The target is a DUF3606 domain-containing protein from Sphaerotilaceae.

Target sequence: MTPDIPPPAPDETIDVHDDAALQRWAEHFGVTPSQIEEAVQAAGPQVRDVQSHLLDQGASAGAG

Starting antibody Fv, numbered sequentially along each chain: VH: DVQLVESGGGLVQPGGSLRLSCTVSGISVSSGPMTWVRQAPGKGLEYIGYINTGGGTNYADSVKGRFTISKDTSKNTVYLQMNSLRAEDTAVYYCARLELGDNALGLWGQGTLVTVSS VL: DIQMTQSPSTLSASVGDRVTITCQSSQNITGPMVLSWYQQKPGKAPKLLIYWASYLQSGVPSRFSGSGSGTEFTLTISSLQPDDFATYYCAGLDLFGFWTFGQGTKLEIK

Predicted complex (target, then binder):
Amino acid sequence: MTPDIPPPAPDETIDVHDDAALQRWAEHFGVTPSQIEEAVQAAGPQVRDVQSHLLDQGASAGAG
Amino acid sequence: DVQLVESGGGLVQPGGSLRLSCTVSGISVSSGPMTWVRQAPGKGLEYIGYINTGGGTNYADSVKGRFTISKDTSKNTVYLQMNSLRAEDTAVYYCARLELGDNALGLWGQGTLVTVSS
Amino acid sequence: DIQMTQSPSTLSASVGDRVTITCQSSQNITGPMVLSWYQQKPGKAPKLLIYWASYLQSGVPSRFSGSGSGTEFTLTISSLQPDDFATYYCAGLDLFGFWTFGQGTKLEIK
Repeated sequence: MTPDIPPPAPDETIDVHDDAALQRWAEHFGVTPSQIEEAVQAAGPQVRDVQSHLLDQGASAGAG
Repeated sequence: DVQLVESGGGLVQPGGSLRLSCTVSGISVSSGPMTWVRQAPGKGLEYIGYINTGGGTNYADSVKGRFTISKDTSKNTVYLQMNSLRAEDTAVYYCARLELGDNALGLWGQGTLVTVSS
Repeated sequence: DIQMTQSPSTLSASVGDRVTITCQSSQNITGPMVLSWYQQKPGKAPKLLIYWASYLQSGVPSRFSGSGSGTEFTLTISSLQPDDFATYYCAGLDLFGFWTFGQGTKLEIK
């Protein structure tokens, strides 16, 4: 049984080197772990920055 | 002192076209997504579409195929091209800016009225 | 499509009252919906009050607060002031960039 993640705070950080945390954040955002890793690479590890990266990329992906 | 100012609203006949402008000062249109939201008289807010930093666009189903969002970075302006207008498109049209990180519409223009009537 | 349902649609209250407005999303999945709350007065653009469900926008009085997660969220005004009579909207933002607004809650003076 994995521990519950508390409701996300925008300043909270994602540790992409912790596979369990990576999987929990991927589930939280409804994306793949690879998408979280790419977002952290591009925008830094703060949840707020990961979310805004995913949002800004999502419009481009969804336009197809 | 960021400002968003819509212009180009007015009276147009059904089937007509109109282009709205959202001129931005104090921040670049290329540094964050820009969103259009409308509000019919006496009604709630309705999402129209947005343009992201890379120029990608997305639209609500109610306007897809009729409305096009674009931007001109040299004029720091976002456009909403509205074609095949219908009576239900009558609304105040707002441009708004998503604040990256906050992921909410923190900046709004004052709106421009579009009336579609015979 | 995601639907955002606010309750109540209209709320009558007196200065000094504590009021609560709820917003519920129609999707039962744990998608990464970012929720925000807006205030709008007649003839004016909406004004952001709360972002990330519970964070107060700069310049918004501390009597406003937000809470919730998943599919159910609340906006609370702890002691209603005359300036607070307005229409309130919740809005959800999905990862595809779609905004969905609640239908609004009109807060009227009793």

All structures and binding effects here are computed, and would need experiments to confirm them.

The first candidate is VH Leu100→Phe in CDR-H3. The starting design has no reliable pose, so the leucine's contacts are unknown. Predicted binding places the candidate above the start, making it the running best. Phe100 lies against target Ser52 and Asp56, and its broad ring probably covers this helical surface better than leucine can.

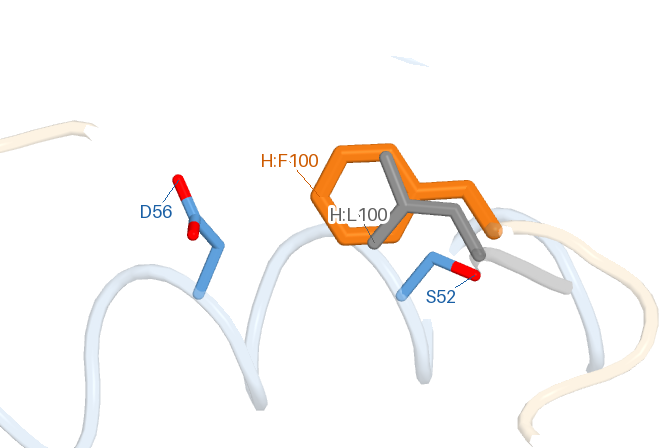
VH Leu100→Phe beside target Ser52 and Asp56, with the old side chain gray, the new one orange and target residues blue. Dashes in these pictures mark polar contacts in a single prediction; the discussion ignores those that don't recur across predictions.

VL Gly31→Phe changes a CDR-L1 residue that only grazes target His28 and Phe29. It has a roughly neutral influence on predicted binding and is not kept. The ring reaches target Pro8, Trp25, His28, Phe29 and Val47, but VL Trp52 loses target Val47 and VL Leu95 loses target Leu54. The gains and losses may cancel.

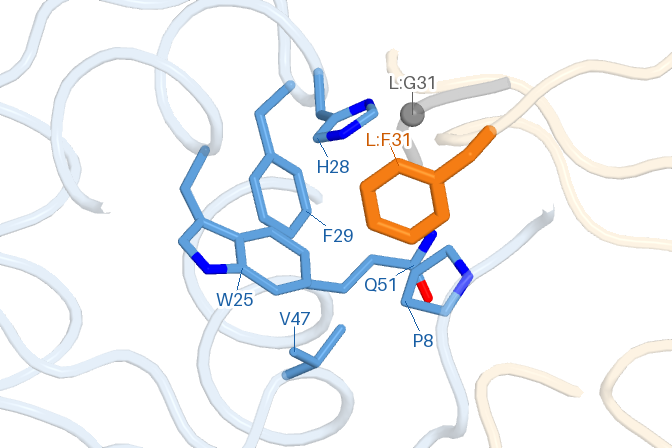
VL Gly31→Phe with target Pro8, Trp25, His28, Phe29, Val47 and Gln51.

VH Asn103→Ser replaces a CDR-H3 residue that rests on target Gln51 and hydrogen-bonds to it and to Ser52. Placed in the running best, it shifts predicted binding very unfavorably and is dropped. No dependable pose remains. Serine can still form hydrogen bonds, but may be too short to fill this space.

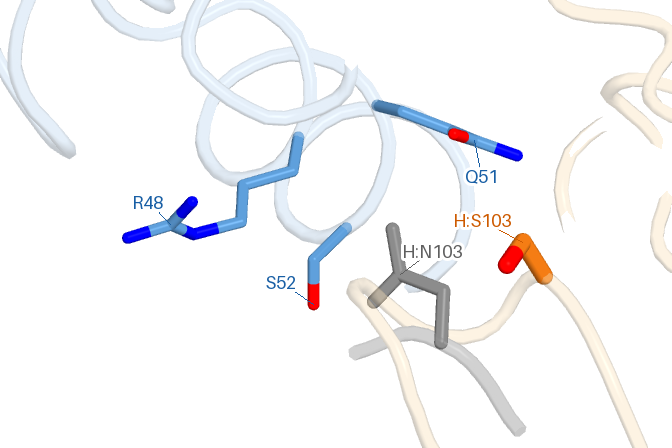
VH Asn103→Ser with target Arg48, Gln51 and Ser52.

The next candidate combines VH Asn103→Leu, at the residue bonded to target Gln51 and Ser52, with VL Gly31→Tyr, at the glycine skirting target His28 and Phe29. Its predicted binding is far above the running best, and both mutations carry forward. Leu103 keeps contact with Gln51 and Ser52 without the hydrogen bonds. Tyr31 settles among target Pro8, Trp25, His28, Phe29 and Val47 and hydrogen-bonds to the Ala9 backbone. VL Asn28 gains target Ile5, while VL Trp52 loses Val47. Tyrosine's hydroxyl may add an anchor that phenylalanine lacks, but neither mutation is tested alone, so the credit cannot be divided.

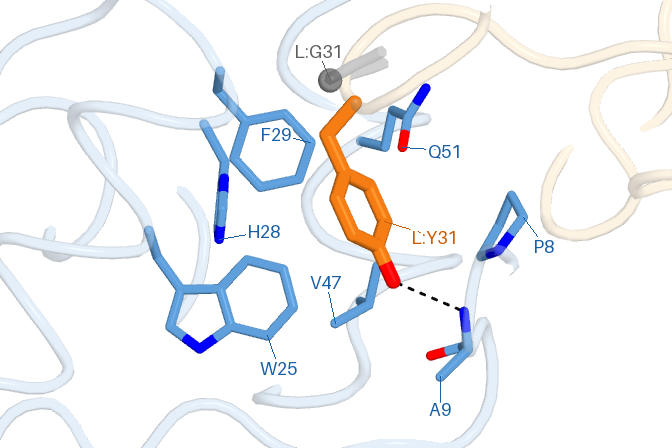
VL Gly31→Tyr with target Pro8, Ala9, Trp25, His28, Phe29, Val47 and Gln51.

VH Leu103→Gly removes the side chain lying against target Gln51 and Ser52. The mutation is predicted to disfavor binding, so leucine stays. Glycine only brushes Gln51. VL Trp52 picks up that residue, but VH Asn52, VL Tyr31 and VL Leu95 lose their packing with target Asp56, Pro8 and Leu54, respectively. The gap seems to loosen the fit in both chains.

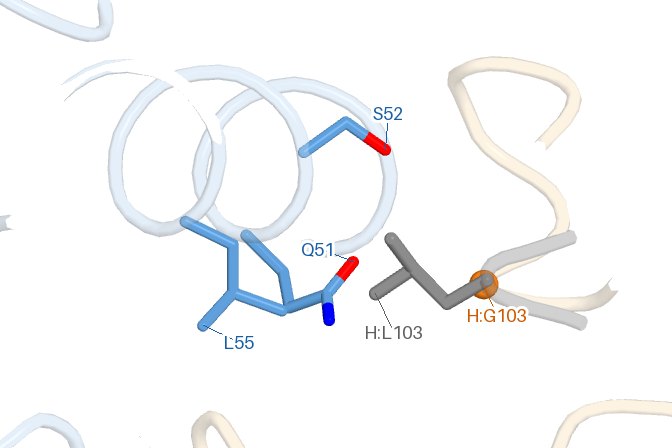
VH Leu103→Gly with target Gln51, Ser52 and Leu55.

VH Phe100→Asp exchanges the ring covering target Ser52 and Asp56 for a small acid. In the running best, this causes a large unfavorable shift in predicted binding and is discarded. The model finds no convincing pose. Lost surface and repulsion from target Asp56 are both plausible causes.

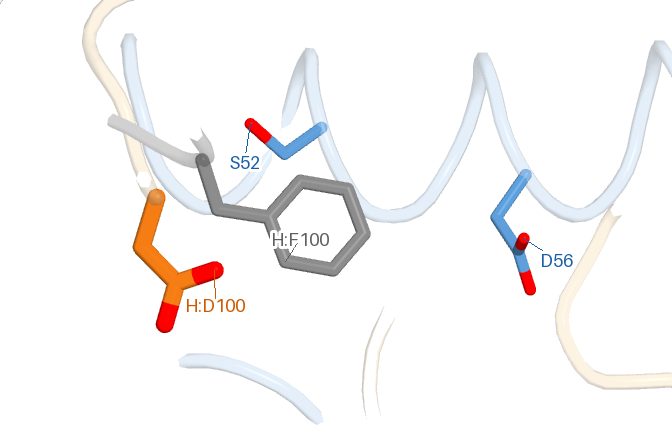
VH Phe100→Asp with target Ser52 and Asp56.

VH Thr53→Ser and VL Tyr31→Arg come together. Thr53, in CDR-H2, contacts target Asp56 and hydrogen-bonds to it through backbone and side chain, while Tyr31 sits in the patch around target Trp25 and bonds to the Ala9 backbone. The prediction puts the pair below the running best, and neither is kept. Ser53 retains the hydrogen bonds but not the packing. Arg31 makes only glancing contact with target Asp4, Ile5 and His28. VL Leu95 gains target Phe29, but VL Asn28, Pro32 and Trp52 lose contacts with target Ile5, Gln51 and Pro8. Arginine probably suits the largely nonpolar patch poorly, though either mutation could contribute.

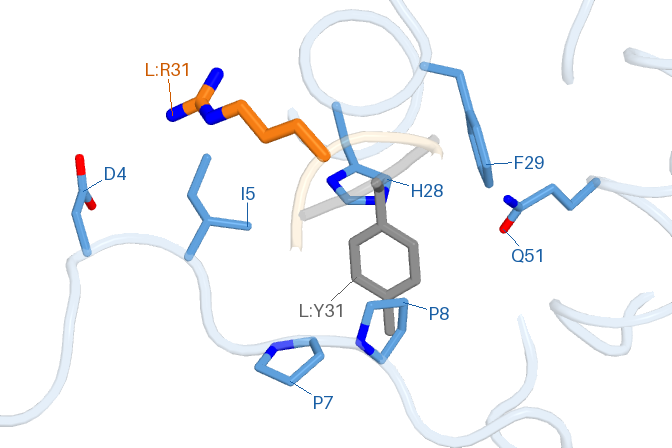
VL Tyr31→Arg with target Asp4, Ile5, Pro7, Pro8, His28, Phe29 and Gln51.

VH Leu103→Ala trims the side chain on target Gln51 and Ser52 to a methyl group. It disfavors binding in the model and is set aside. Like glycine, alanine hardly reaches Gln51, and VL Trp52 again gains that contact. Nonpolar character apparently needs enough length to go with it.

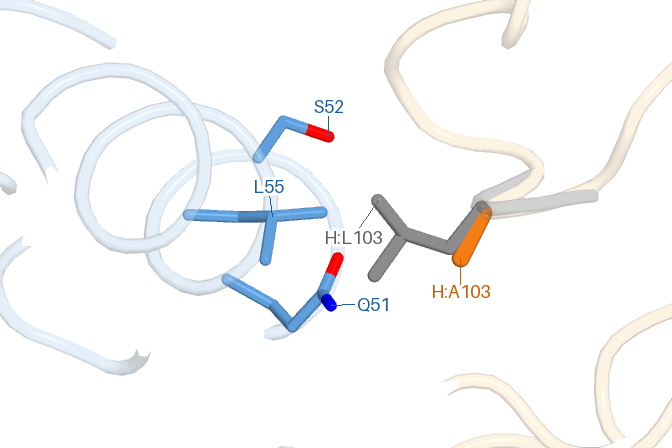
VH Leu103→Ala with target Gln51, Ser52 and Leu55.

VL Gly97→Val adds a branched side chain in CDR-L3, where glycine lightly touches target Leu55. Introduced into the running best, it shifts predicted binding unfavorably, so glycine stays. Valine makes no consistent contact with the target. The loop may need a backbone shape that glycine adopts more easily.

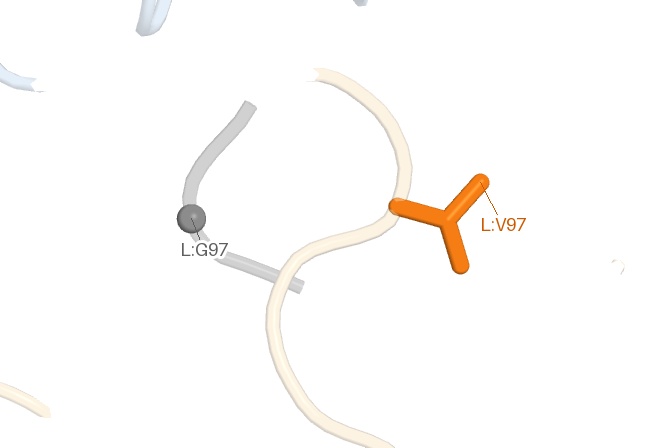
VL Gly97→Val, with the old binder overlaid on the new pose and no target residue near enough to draw.

VL Gly97→Pro puts a rigid ring at the same glycine, on the edge of target Leu55. Computed binding falls below the running best, and the mutation is dropped. Proline does pack against target Leu55 and Ala59, but framework VL Ser69 loses its hydrogen bond to the target Ile5 backbone. As with valine, restricting the loop may cost more than a side chain can return.

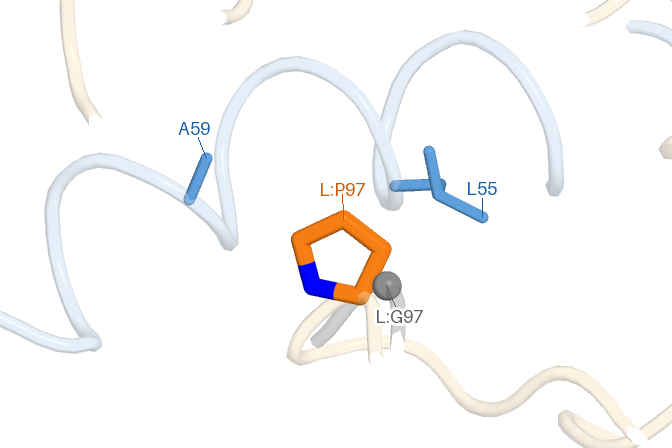
VL Gly97→Pro with target Leu55 and Ala59.

VL Tyr55→Thr alters a CDR-L2 residue resting on target Pro10. It is predicted to disfavor binding strongly and is not adopted. The complex no longer has a reliable pose. Aromatic rings stack well against proline, and threonine probably cannot give the target's N-terminal loop the same support.

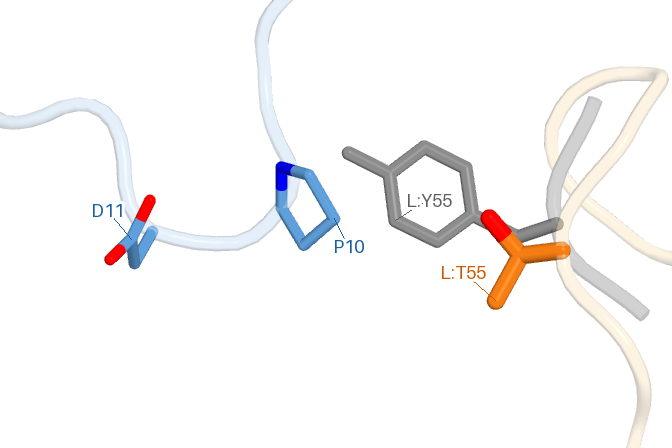
VL Tyr55→Thr with target Pro10 and Asp11.

VH Gly101→Ser adds a side chain in CDR-H3, where the backbone hydrogen-bonds to target Arg48 and Ser52. Applied to the running best, it shifts predicted binding sharply for the worse, and glycine is retained. No pose can be trusted. The backbone's close approach to the helix likely leaves little room for a side chain.

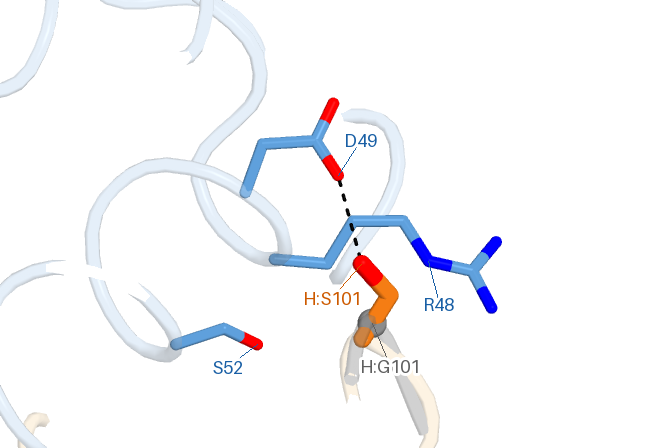
VH Gly101→Ser with target Arg48, Asp49 and Ser52.

VH Leu103→Arg puts a long, charged residue in place of the leucine against target Gln51 and Ser52. The model places it far below the running best, which stands. There is no credible pose to inspect, but arginine may be too bulky here, and its charge would lie near target Arg48. Together with the small replacements, this suggests a space suited to a medium-sized, uncharged residue.

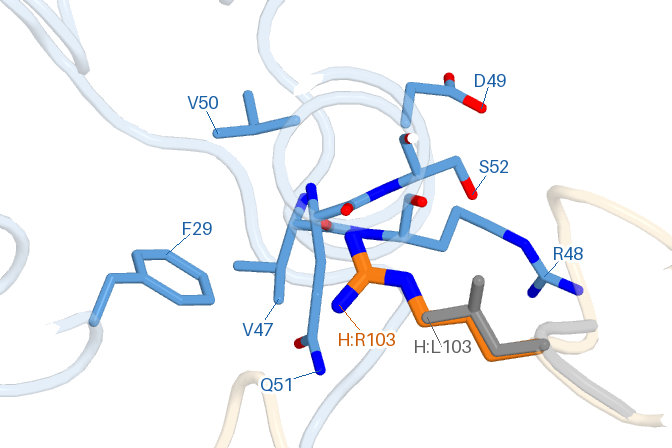
VH Leu103→Arg overlaid on the earlier design's pose, with target Phe29, Val47, Arg48, Asp49, Val50, Gln51 and Ser52.

VH Leu98→Lys changes a CDR-H3 residue in only faint contact with target Leu55. It strongly disfavors predicted binding and is rejected. The pose becomes uncertain, which so small a contact does not explain. Leucine may support the loop itself, or a charge may be costly beside the nonpolar Leu55.

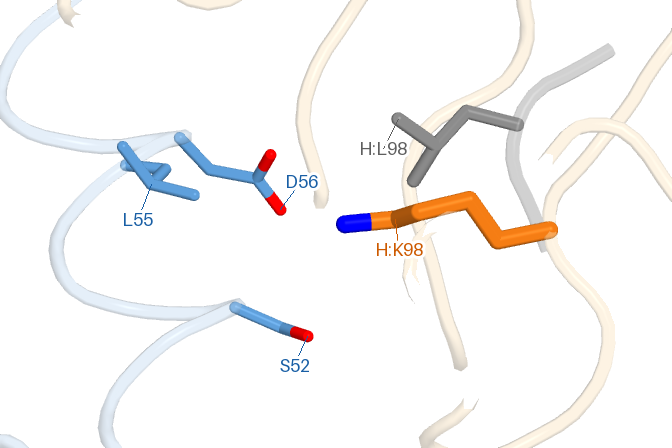
VH Leu98→Lys with target Ser52, Leu55 and Asp56.

VL Asp94→Phe replaces a CDR-L3 acid that just reaches target Leu55. In the running best, it moves predicted binding in an unfavorable direction, so aspartate remains. The ring likewise only grazes Leu55, and VL Trp52 gains target Val47. These contacts do not account for the decline.

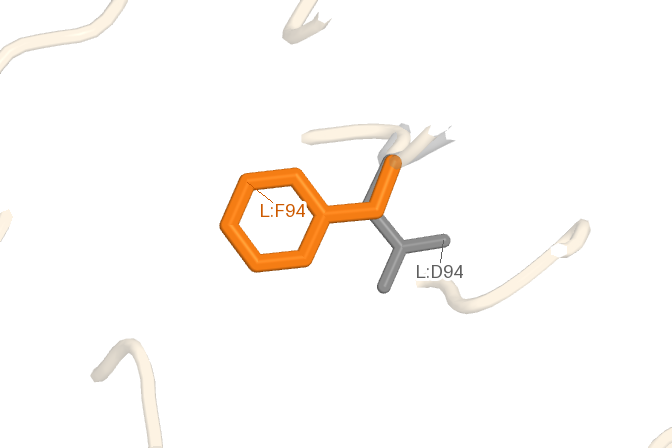
VL Asp94→Phe, with no target residue near enough to draw.

VL Met33→Leu changes a CDR-L1 residue in marginal contact with target Gln51. Predicted binding comes out above the running best, and the mutation carries forward. Leucine itself only brushes target Pro8. Elsewhere, VL Trp52 gains target Ala9 and Val47, and a backbone-to-backbone hydrogen bond from VL Gly70 to target Ile5 replaces the bond from VL Ser69. The benefit is probably indirect, with the less flexible leucine helping to seat its neighbors.

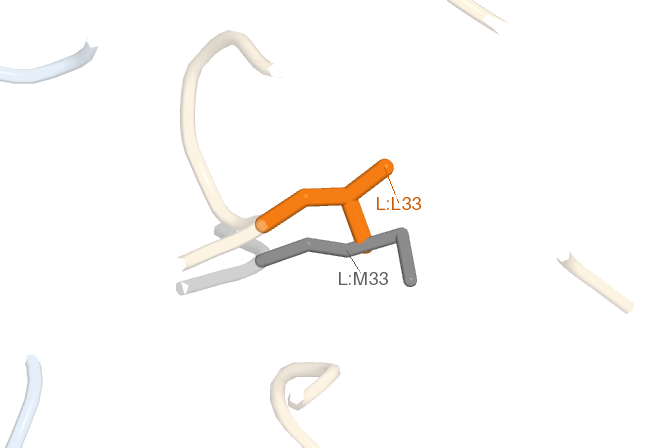
VL Met33→Leu, with no target residue close enough to show.

VH Thr53→Met replaces the threonine that lies against target Asp56 and bonds to it through both backbone and side chain. It is expected to disfavor binding and is not kept. Methionine preserves the packing and the backbone bond, but has no hydroxyl to offer the carboxylate. VH Tyr50 and Asn52 gain target Ala59, while VL Phe73 loses target Pro7. The missing side-chain bond is a likely cause.

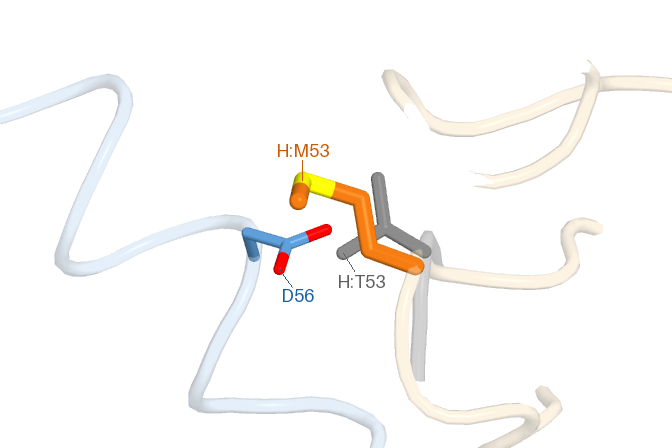
VH Thr53→Met with target Asp56.

VH Gly101→Ala is paired with VL Asn28→Gly. The Gly101 backbone bonds to target Arg48 and Ser52, and Asn28, in CDR-L1, rests against target Ile5. Together they shift predicted binding far below the running best, and both are dropped. No reliable pose emerges. The earlier serine result makes crowding at VH position 101 a reasonable suspect, but removing the Asn28 side chain may also matter.

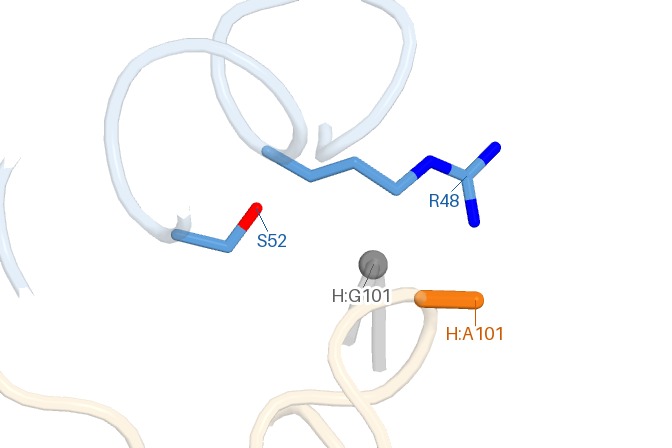
VH Gly101→Ala with target Arg48 and Ser52.

The best design overall carries VH Leu100→Phe, VH Asn103→Leu, VL Gly31→Tyr and VL Met33→Leu. Its predicted binding is far better than the start's, and its interface is modelled with moderate confidence.

Final sequence: VH: DVQLVESGGGLVQPGGSLRLSCTVSGISVSSGPMTWVRQAPGKGLEYIGYINTGGGTNYADSVKGRFTISKDTSKNTVYLQMNSLRAEDTAVYYCARLEFGDLALGLWGQGTLVTVSS VL: DIQMTQSPSTLSASVGDRVTITCQSSQNITYPLVLSWYQQKPGKAPKLLIYWASYLQSGVPSRFSGSGSGTEFTLTISSLQPDDFATYYCAGLDLFGFWTFGQGTKLEIK

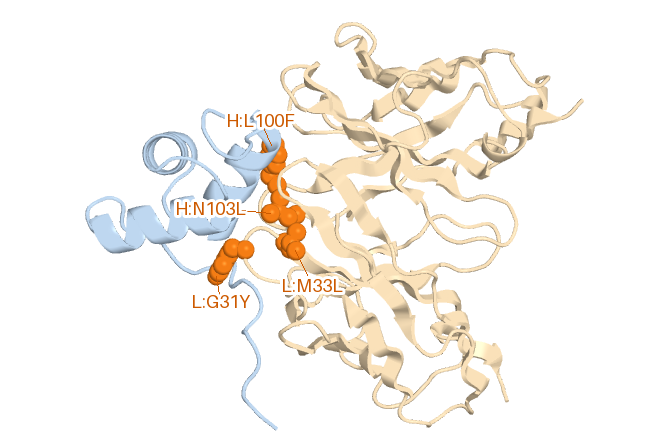
The final complex, with the target pale blue, the binder pale orange and side chains that differ from the start as orange spheres.

Along the target helix from Arg48 to Asp56, the predictions favor a close fit from VH. That means an aromatic ring at VH position 100 over Ser52 and Asp56, glycine at 101 for backbone hydrogen bonds, and a medium-sized, uncharged residue such as leucine at 103. VH Thr53 supplies a hydroxyl for target Asp56, which VH Asn52 also engages. VH Asp102 forms a salt bridge with target Arg48, though no candidate tests it.

On the target's proline-rich N-terminal loop and the adjoining nonpolar patch, the predictions favor VL aromatics. VL Tyr31 contacts target Pro8, Trp25, His28 and Val47 and hydrogen-bonds to Ala9 and Glu12. VL Trp52 spans Pro8 to Pro10 along with Val47 and Arg48, VL Tyr55 covers Pro10, and leucine at VL position 33 appears to help indirectly. Target Leu55 is surrounded by VH Tyr50 and VL Leu93 and Leu95.

The predictions argue against new charges at VH positions 98, 100 and 103, very small residues at VH 103, and losing the VH Thr53 hydroxyl or the VL Tyr55 ring. They also favor leaving VH Gly101, VL Asp94 and VL Gly97 alone, since added bulk, even when it makes new contacts, need not improve predicted binding.